The target is an archaeal protein annotated as a putative toxin-antitoxin system toxin component of the PIN family.

Target sequence: MGEKVVLDTNVLISAIGWDAKPEECLELALGEEIDAFATQSMIDEVSEVLEYDKFDFSEKEQQKFLEILVSEFLFISSEESIDKSQDPEDNKFLECAVSANADYIISGDSDLLELKEYENITIVKPQKFLELRGQE

Starting minibinder: SEERVEQYKNKAEVVYNLINKLVKKIRDEAEDDDDEEESDEIEEIVEELEEEEEELFKKMMKSEDVEELKKLFHELLNIFVELRELRRSL

Structure prediction before any mutation:
């Protein structure tokens, strides 16, 4: 069983749009080399963000991505309320990671990255996550 | 396995909630449209899809068969797809 991870919204959006390192992280999850976890609130956020004009995703692109996420990710209920990030919208990733007993949160968000770790969960950028896996 | 059954039920709840949120958006957007005949047609489609969704969801929550759950989940996703296409037409 591979590493347990949580991918933040921006990493997911960048993965389908343009960014090779987030895309590589997502591909590991789709290939079942790592276990990517999500909650309802995380999927709700992705669904909303995909509609933002600045990304210019077609309805078909949005639909396919949502289908991939709901089909391929592992879903869990978050029972804890966590208020540790300076951005309250980021707390859902901490809550998911704690509930899943995740090894990593993969994020580009400075507020989450400033924590560096939370309850033995390591918070890293996509590039750093990939480097850590290569070292074993 | 029990883990795969549990995951399909978790996924069903996620899609069910996505559908309910989407239905609310469709109804709100259709009510803002001045074309009452079009709005009535949209509501009839939404009601039919909601009935199908409820039946599928109930079947999934009662099932312990991974192959049945996989089939039902794909049907539930098709309802989600149909609703997104309906919203796009607004």
């Amino acid at each position: 069983m591979g590493e347990k991870v949580v991918l933040d919204t921006n990493v997911l959006i960048s993965a389908i749009g343009w960014d090779a390192k987030p895309e590589e992280c997502l591909e590991l999850a789709l290939g079942e080399e790592i276990d990517a976890f999500a909650t309802q609130s995380m999927i709700d956020e992705v669904s909303e963000v995909l509609e933002y004009d600045k990304f210019d995703f077609s309805e078909k692109e949005q639909q396919k991505f949502l289908e991939i996420l709901v089909s391929e990710f592992l879903f869990i209920s978050s029972e804890e309320s966590i208020d540790k990030s300076q951005d309250p919208e980021d707390n859902k990733f901490l809550e998911c990671a704690v509930s899943a007993n995740a090894d990593y949160i993969i994020s580009g968000d400075s507020d989450l990255l400033e924590l560096k770790e939370y309850e033995n969960i390591t918070i890293v950028k996509p590039q750093k996550f990939l480097e850590l896996r290569g070292q074993e | 396995s029990e883990e795969r059954v549990e995951q399909y039920k978790n996924k069903a709840e996620v899609v069910y909630n996505l559908i309910n949120k989407l239905v609310k958006k469709i109804r709100d957007e259709a009510e803002d449209d001045d074309d009452e005949e079009e709005s009535d047609e949209i509501e009839e489609i939404v009601e039919e899809l909601e009935e199908e969704e409820e039946e599928l969801f109930k079947k999934m929550m009662k099932s312990e068969d991974v192959e049945e759950l996989k089939k039902l989940f794909h049907e539930l996703l098709n309802i989600f797809v149909e609703l997104r296409e309906l919203r796009r037409s607004l």

All structures and outcomes here come from computational prediction, not from measurement.

## Mutant 1

The predicted outcome for Q7Y + N10F is a large loss against the parent, meaning the best design so far, here the starting one. In the binder's first helix, Gln7 rests on target Leu74, and both Gln7 and Asn10 hydrogen-bond to the backbone of target Phe75. Two aromatic rings may forfeit those bonds or crowd the strand, but the mutant has no reliable pose to inspect.

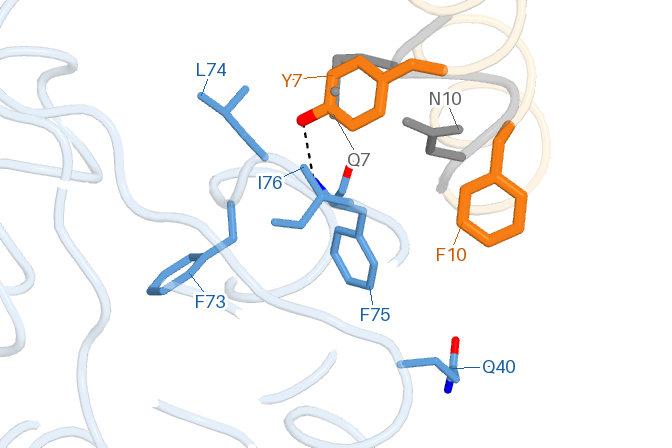
Q7Y + N10F near target Leu74, Phe75 and Ile76, with old side chains gray, new ones orange and target residues blue. These views use one predicted model apiece and draw its polar contacts as dashes; the text counts only contacts that most of the models share.

## Mutant 2

The modelled affinity of K21L + V81F trails the parent's by a wide margin. Binder Lys21 only grazes target Asp44, while Val81, in the third helix, sits against target Gln63. The mutant cannot be placed with confidence, so lost charge and added bulk are both possible causes.

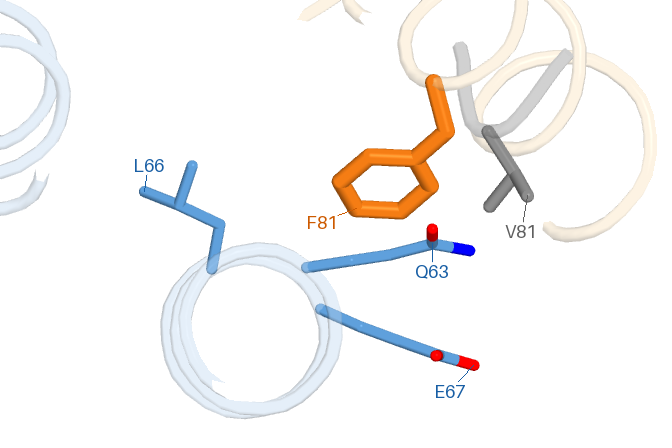
V81F near target Gln63, Leu66 and Glu67.

## Mutant 3

R87K is predicted to bind about as strongly as the parent. Binder Arg87 forms a salt bridge with target Glu51, whereas the lysine finds no lasting partner. That bridge appears dispensable, and the parent stays.

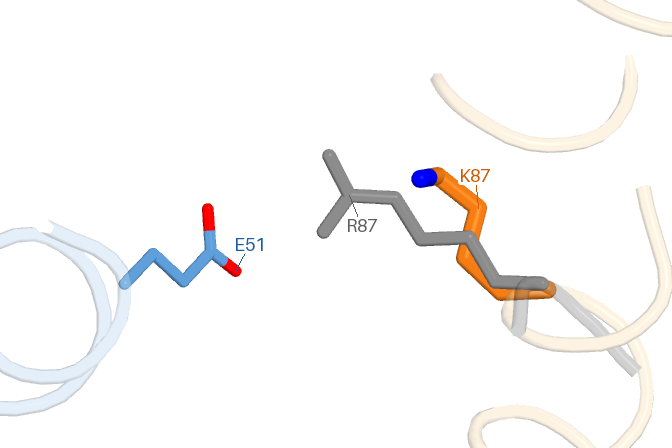
R87K near target Glu51.

## Mutant 4

The short version for K21S + E85Q + L86N: weaker binding is expected. Binder Lys21 and Glu85 merely brush target Asp44 and Gln63, respectively, and Leu86 has no steady contact. Those slight contacts do not explain the loss, and the mutant's pose is uncertain.

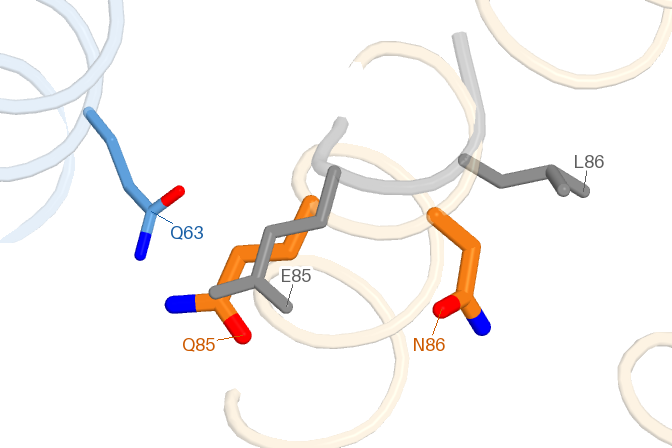
E85Q + L86N near target Gln63.

## Mutant 5

For Q7I + N17R + L18F, the computed outcome is a heavy loss. Besides Gln7's bond to the target strand, the changes affect binder Asn17, hydrogen-bonded to target Gln40, and Leu18, which leans on target Ile43. Larger residues may not fit against this target helix, though no dependable pose confirms it.

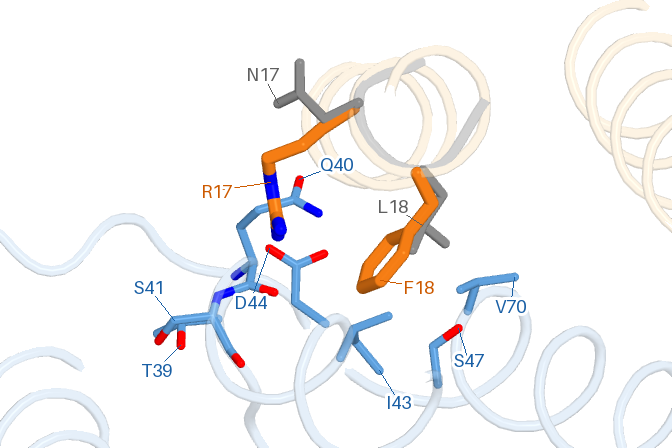
L18F + N17R laid onto the parent's pose, near target Gln40, Ile43 and Asp44.

## Mutant 6

The predicted affinity of V14T + L18I falls far below the parent's. Binder Val14 nestles among target Gln40, Ile43 and Phe75, with Leu18 also on Ile43. Threonine adds a hydroxyl to a largely nonpolar contact, and isoleucine moves a branch toward the backbone. No clear pose emerges, suggesting that this patch is sensitive to modest changes in polarity or shape.

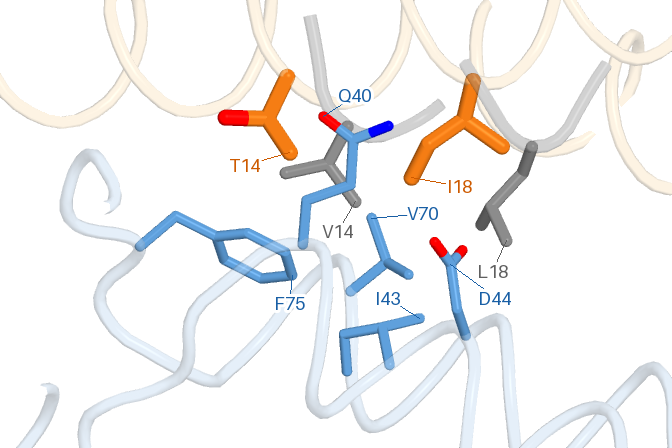
V14T + L18I near target Gln40, Ile43 and Phe75.

## Mutant 7

N10L + K62E is predicted to bind more strongly than the parent. Leu10 gives up asparagine's backbone hydrogen bond but still lies against target Phe75, a natural partner for a nonpolar side chain. Binder Gln7 now also touches Phe75, and Asn17 gains a hydrogen bond to target Asp44. Binder position 62, in the second helix, makes no steady contact either way. Leucine is the likelier contributor, though it is not tested alone, and both changes carry forward.

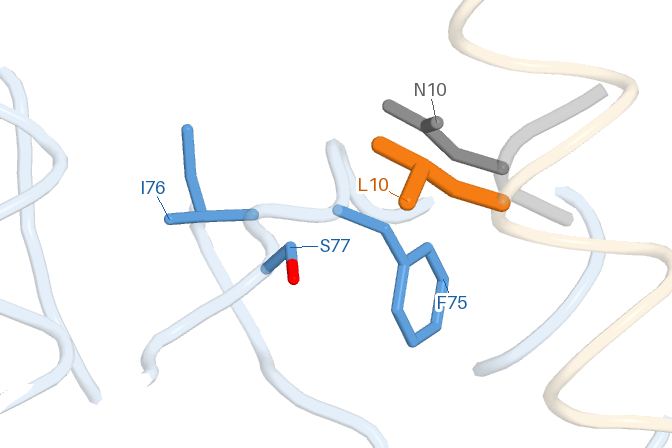
N10L near target Phe75, Ile76 and Ser77.

## Mutant 8

In short, Q7W + F73K is expected to bind much worse. Tryptophan replaces the glutamine bonded to the target's Phe75 backbone, and lysine puts a charge where binder Phe73 covers target Val70. Either could be costly, and the model settles on no pose.

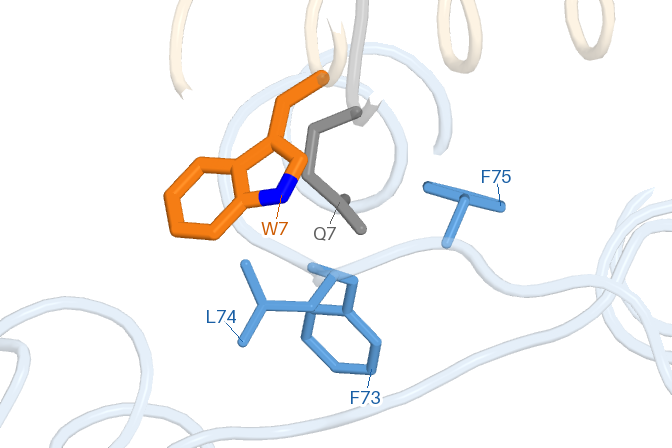
Q7W near target Phe73, Leu74 and Phe75.

## Mutant 9

The modelled outcome for K11F + K21R is a large loss. Binder Lys11 lies along target Val70 and Phe75 and hydrogen-bonds to the Ser71 backbone, while Lys21 forms a salt bridge with target Asp44 in this parent. Arginine keeps the charge, but phenylalanine cannot donate that hydrogen bond. This makes K11F the likelier cause, although there is no reliable pose to check.

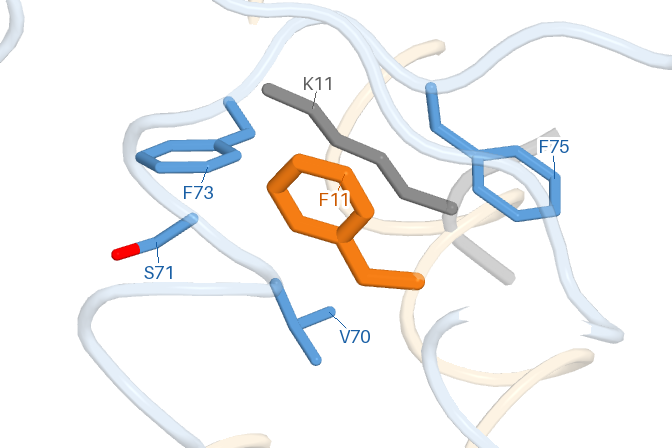
K11F near target Val70, Ser71 and Phe75.

## Mutant 10

The computed affinity of K21R + F73L + E85D trails the parent's. Binder Arg21 keeps the bridge to target Asp44, and Leu73 still touches target Val70. Asp85, however, sits close to the like charge of target Glu59. That repulsion, or the smaller side chain at 73, may outweigh the contacts that the first helix gains with target Val70 and Gln40.

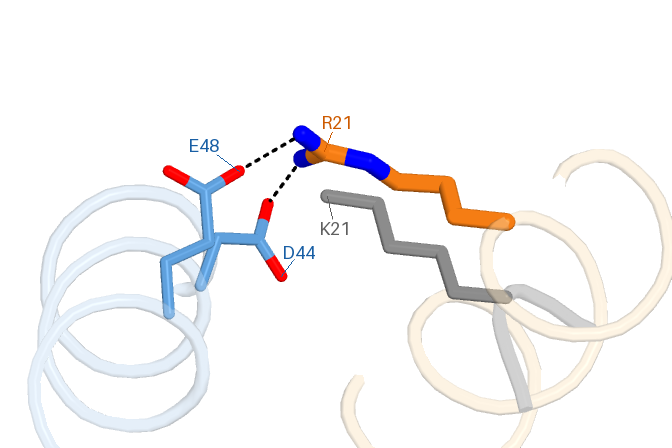
K21R near target Asp44 and Glu48.

## Mutant 11

R84F is predicted to bind far more strongly than the parent. Binder Arg84 has a salt bridge with target Glu59 and a hydrogen bond to Gln62. Phenylalanine loses both and instead lies across target Glu59, Gln62 and Gln63, while binder Val15 regains contact with target Val70. The ring probably covers the carbon portions of these polar side chains, which seems worth more than exposed polar bonds. This mutant becomes the parent.

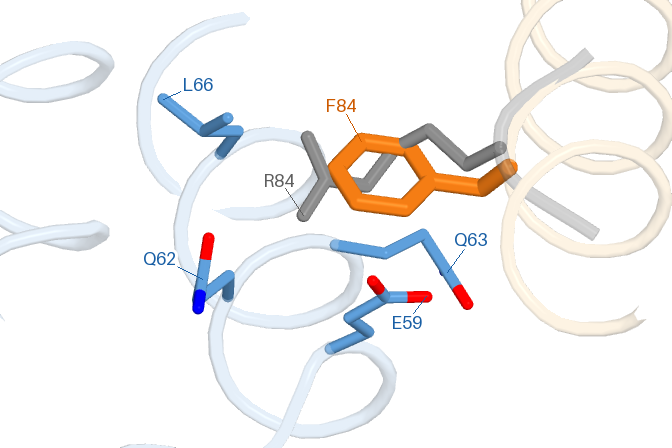
R84F near target Glu59, Gln62, Gln63 and Leu66.

## Mutant 12

The short version for Q7M + L10P + F73H: much weaker predicted binding. Methionine lacks Gln7's amide, and histidine offers target Val70 a more polar ring. Proline removes the leucine lying on target Phe75 and Ile76 and may distort the first helix. With the pose unresolved, these effects cannot be separated.

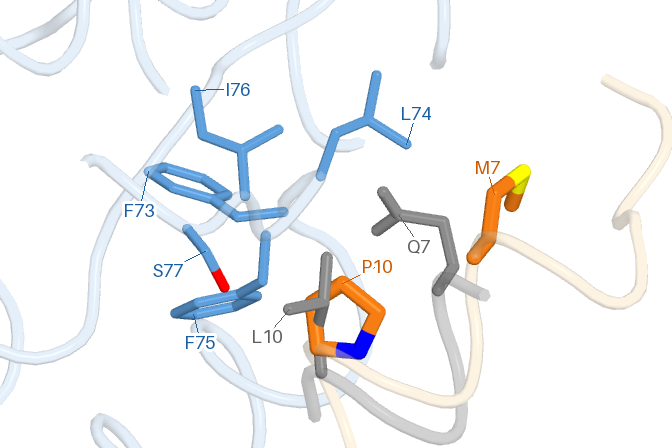
L10P + Q7M near target Leu74, Phe75 and Ile76.

## Mutant 13

Q7W + R87Y comes out as a large predicted loss, with no trustworthy pose. Tyrosine cannot keep the salt bridge to target Glu51, but losing that bridge was tolerated in mutant 3. Suspicion therefore falls more on replacing binder Gln7.

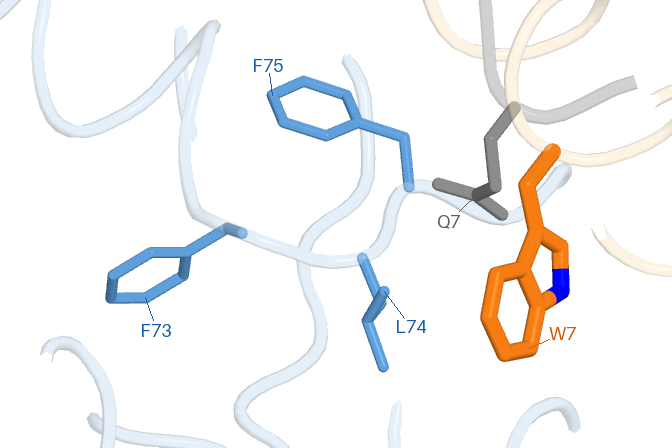
Q7W near target Phe73, Leu74 and Phe75.

## Mutant 14

The expected affinity of Q7R is far below the parent's. This change isolates binder position 7, and it alone is enough to leave the pose uncertain. Glutamine's amide can both donate and accept hydrogen bonds, whereas arginine is longer, charged and only a donor. A precise fit to the target's Phe75 backbone would be consistent with every replacement tried here.

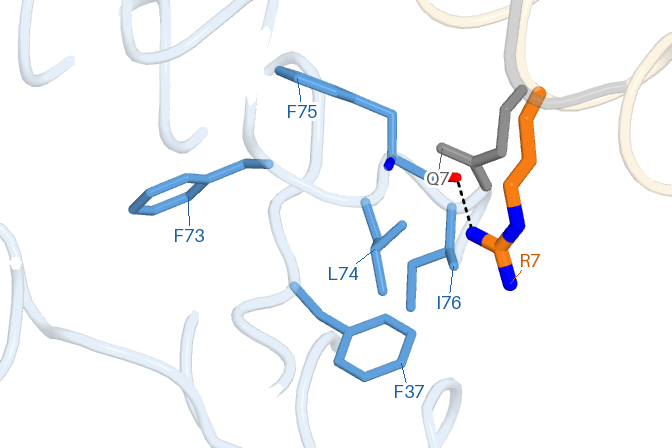
Q7R near target Phe37, Leu74 and Phe75.

## Mutant 15

S39A is modelled to bind about as strongly as the parent. Neither serine nor alanine at this site in the binder's second helix makes steady contact with the target, and the change is not kept.

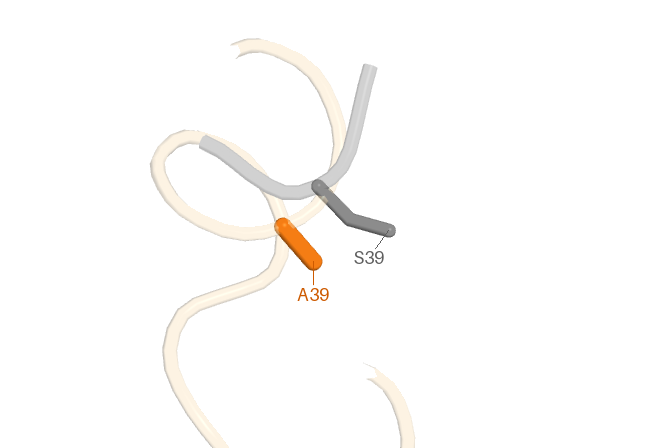
S39A, with no target residue close enough to draw.

## Mutant 16

In brief, F80Q is expected to leave binding about the same. Binder Phe80 rests on target Leu66, which glutamine scarcely reaches. Binder Leu77 gains contact with target Glu67, perhaps compensating. The parent keeps Phe80.

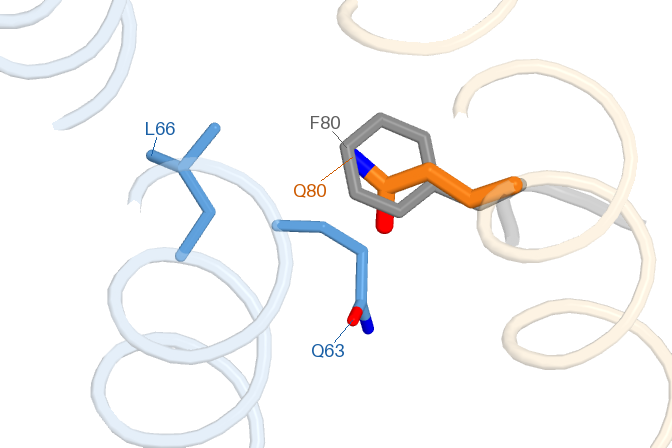
F80Q near target Gln63 and Leu66.

## Mutant 17

The predicted outcome for F80V + V81T is a wash. Binder Val80 loses touch with target Leu66, and Val15 slips off target Val70, but Thr81 hydrogen-bonds to target Gln63 and Glu67. Its hydroxyl suits these polar neighbours and may offset the lost packing. Neither change is kept.

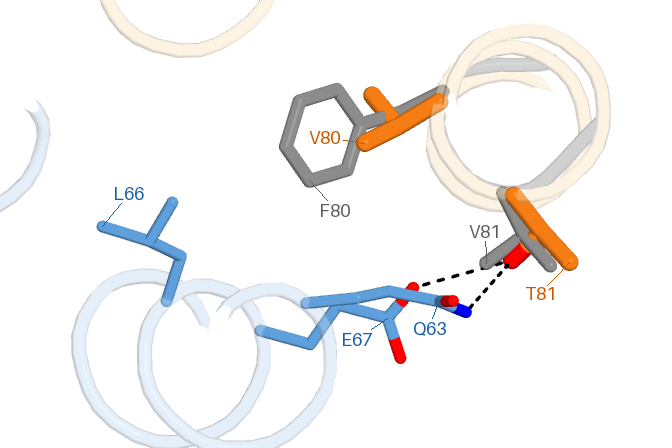
V81T + F80V near target Gln63, Leu66 and Glu67.

## Mutant 18

The computed affinity of V15L + L77M + R87K exceeds the parent's. Binder Leu77 only skims target Glu67 and Ser71, whereas the longer, flexible methionine settles against Glu67 and Val70. Binder Leu15 loses valine's contact with Val70, and Phe73 picks up target Ser71. Lys87 trades the bridge to target Glu51 for one to Glu59. R87K alone was neutral on an earlier parent, so Met77 is a plausible contributor, but the credit cannot be assigned. All three changes are kept.

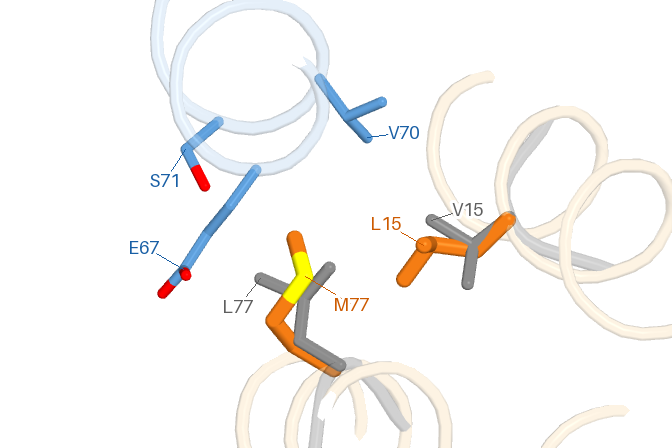
L77M + V15L near target Glu67, Val70 and Ser71.

## What the predictions favor

Mutant 18 is the best design overall, with a confidently modelled interface and far stronger predicted binding than the start. It carries N10L + V15L + K62E + L77M + R84F + R87K.

Final sequence: SEERVEQYKLKAEVLYNLINKLVKKIRDEAEDDDDEEESDEIEEIVEELEEEEEELFKKMMESEDVEELKKLFHELMNIFVELFELKRSL

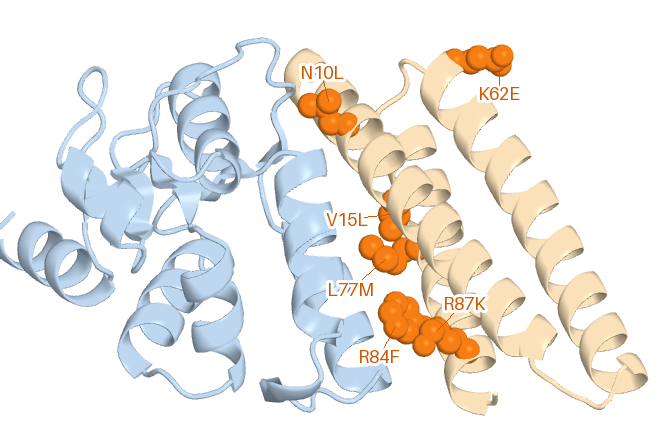
The final complex, with the target pale blue, the binder pale orange and side chains that differ from the start as orange spheres.

In the binder's first helix, the predictions favor Gln7 and Lys11 for their hydrogen bonds to the backbone of target Phe75 and Ser71. Leu10, Val14 and Leu18 supply aliphatic packing across target Phe75, Ile76 and Ile43. Asn17 and Lys21 pair with target Asp44, and Lys25 bridges to Glu51.

In the third helix, they favor nonpolar coverage: Phe73 and Met77 over target Val70, and above all Phe84 across target Glu59, Gln62, Gln63 and Leu66. Position 80 tolerates smaller residues, position 81 accepts valine or threonine in the settings tried, and position 87 takes either lysine or arginine.

The clearest thing to avoid is replacing Gln7. On weaker evidence from combined changes, the predictions also disfavor aromatic residues at binder positions 10, 11, 18 and 81, proline in the first helix, polar residues at 14 and 73, and negative charge close to target Glu59.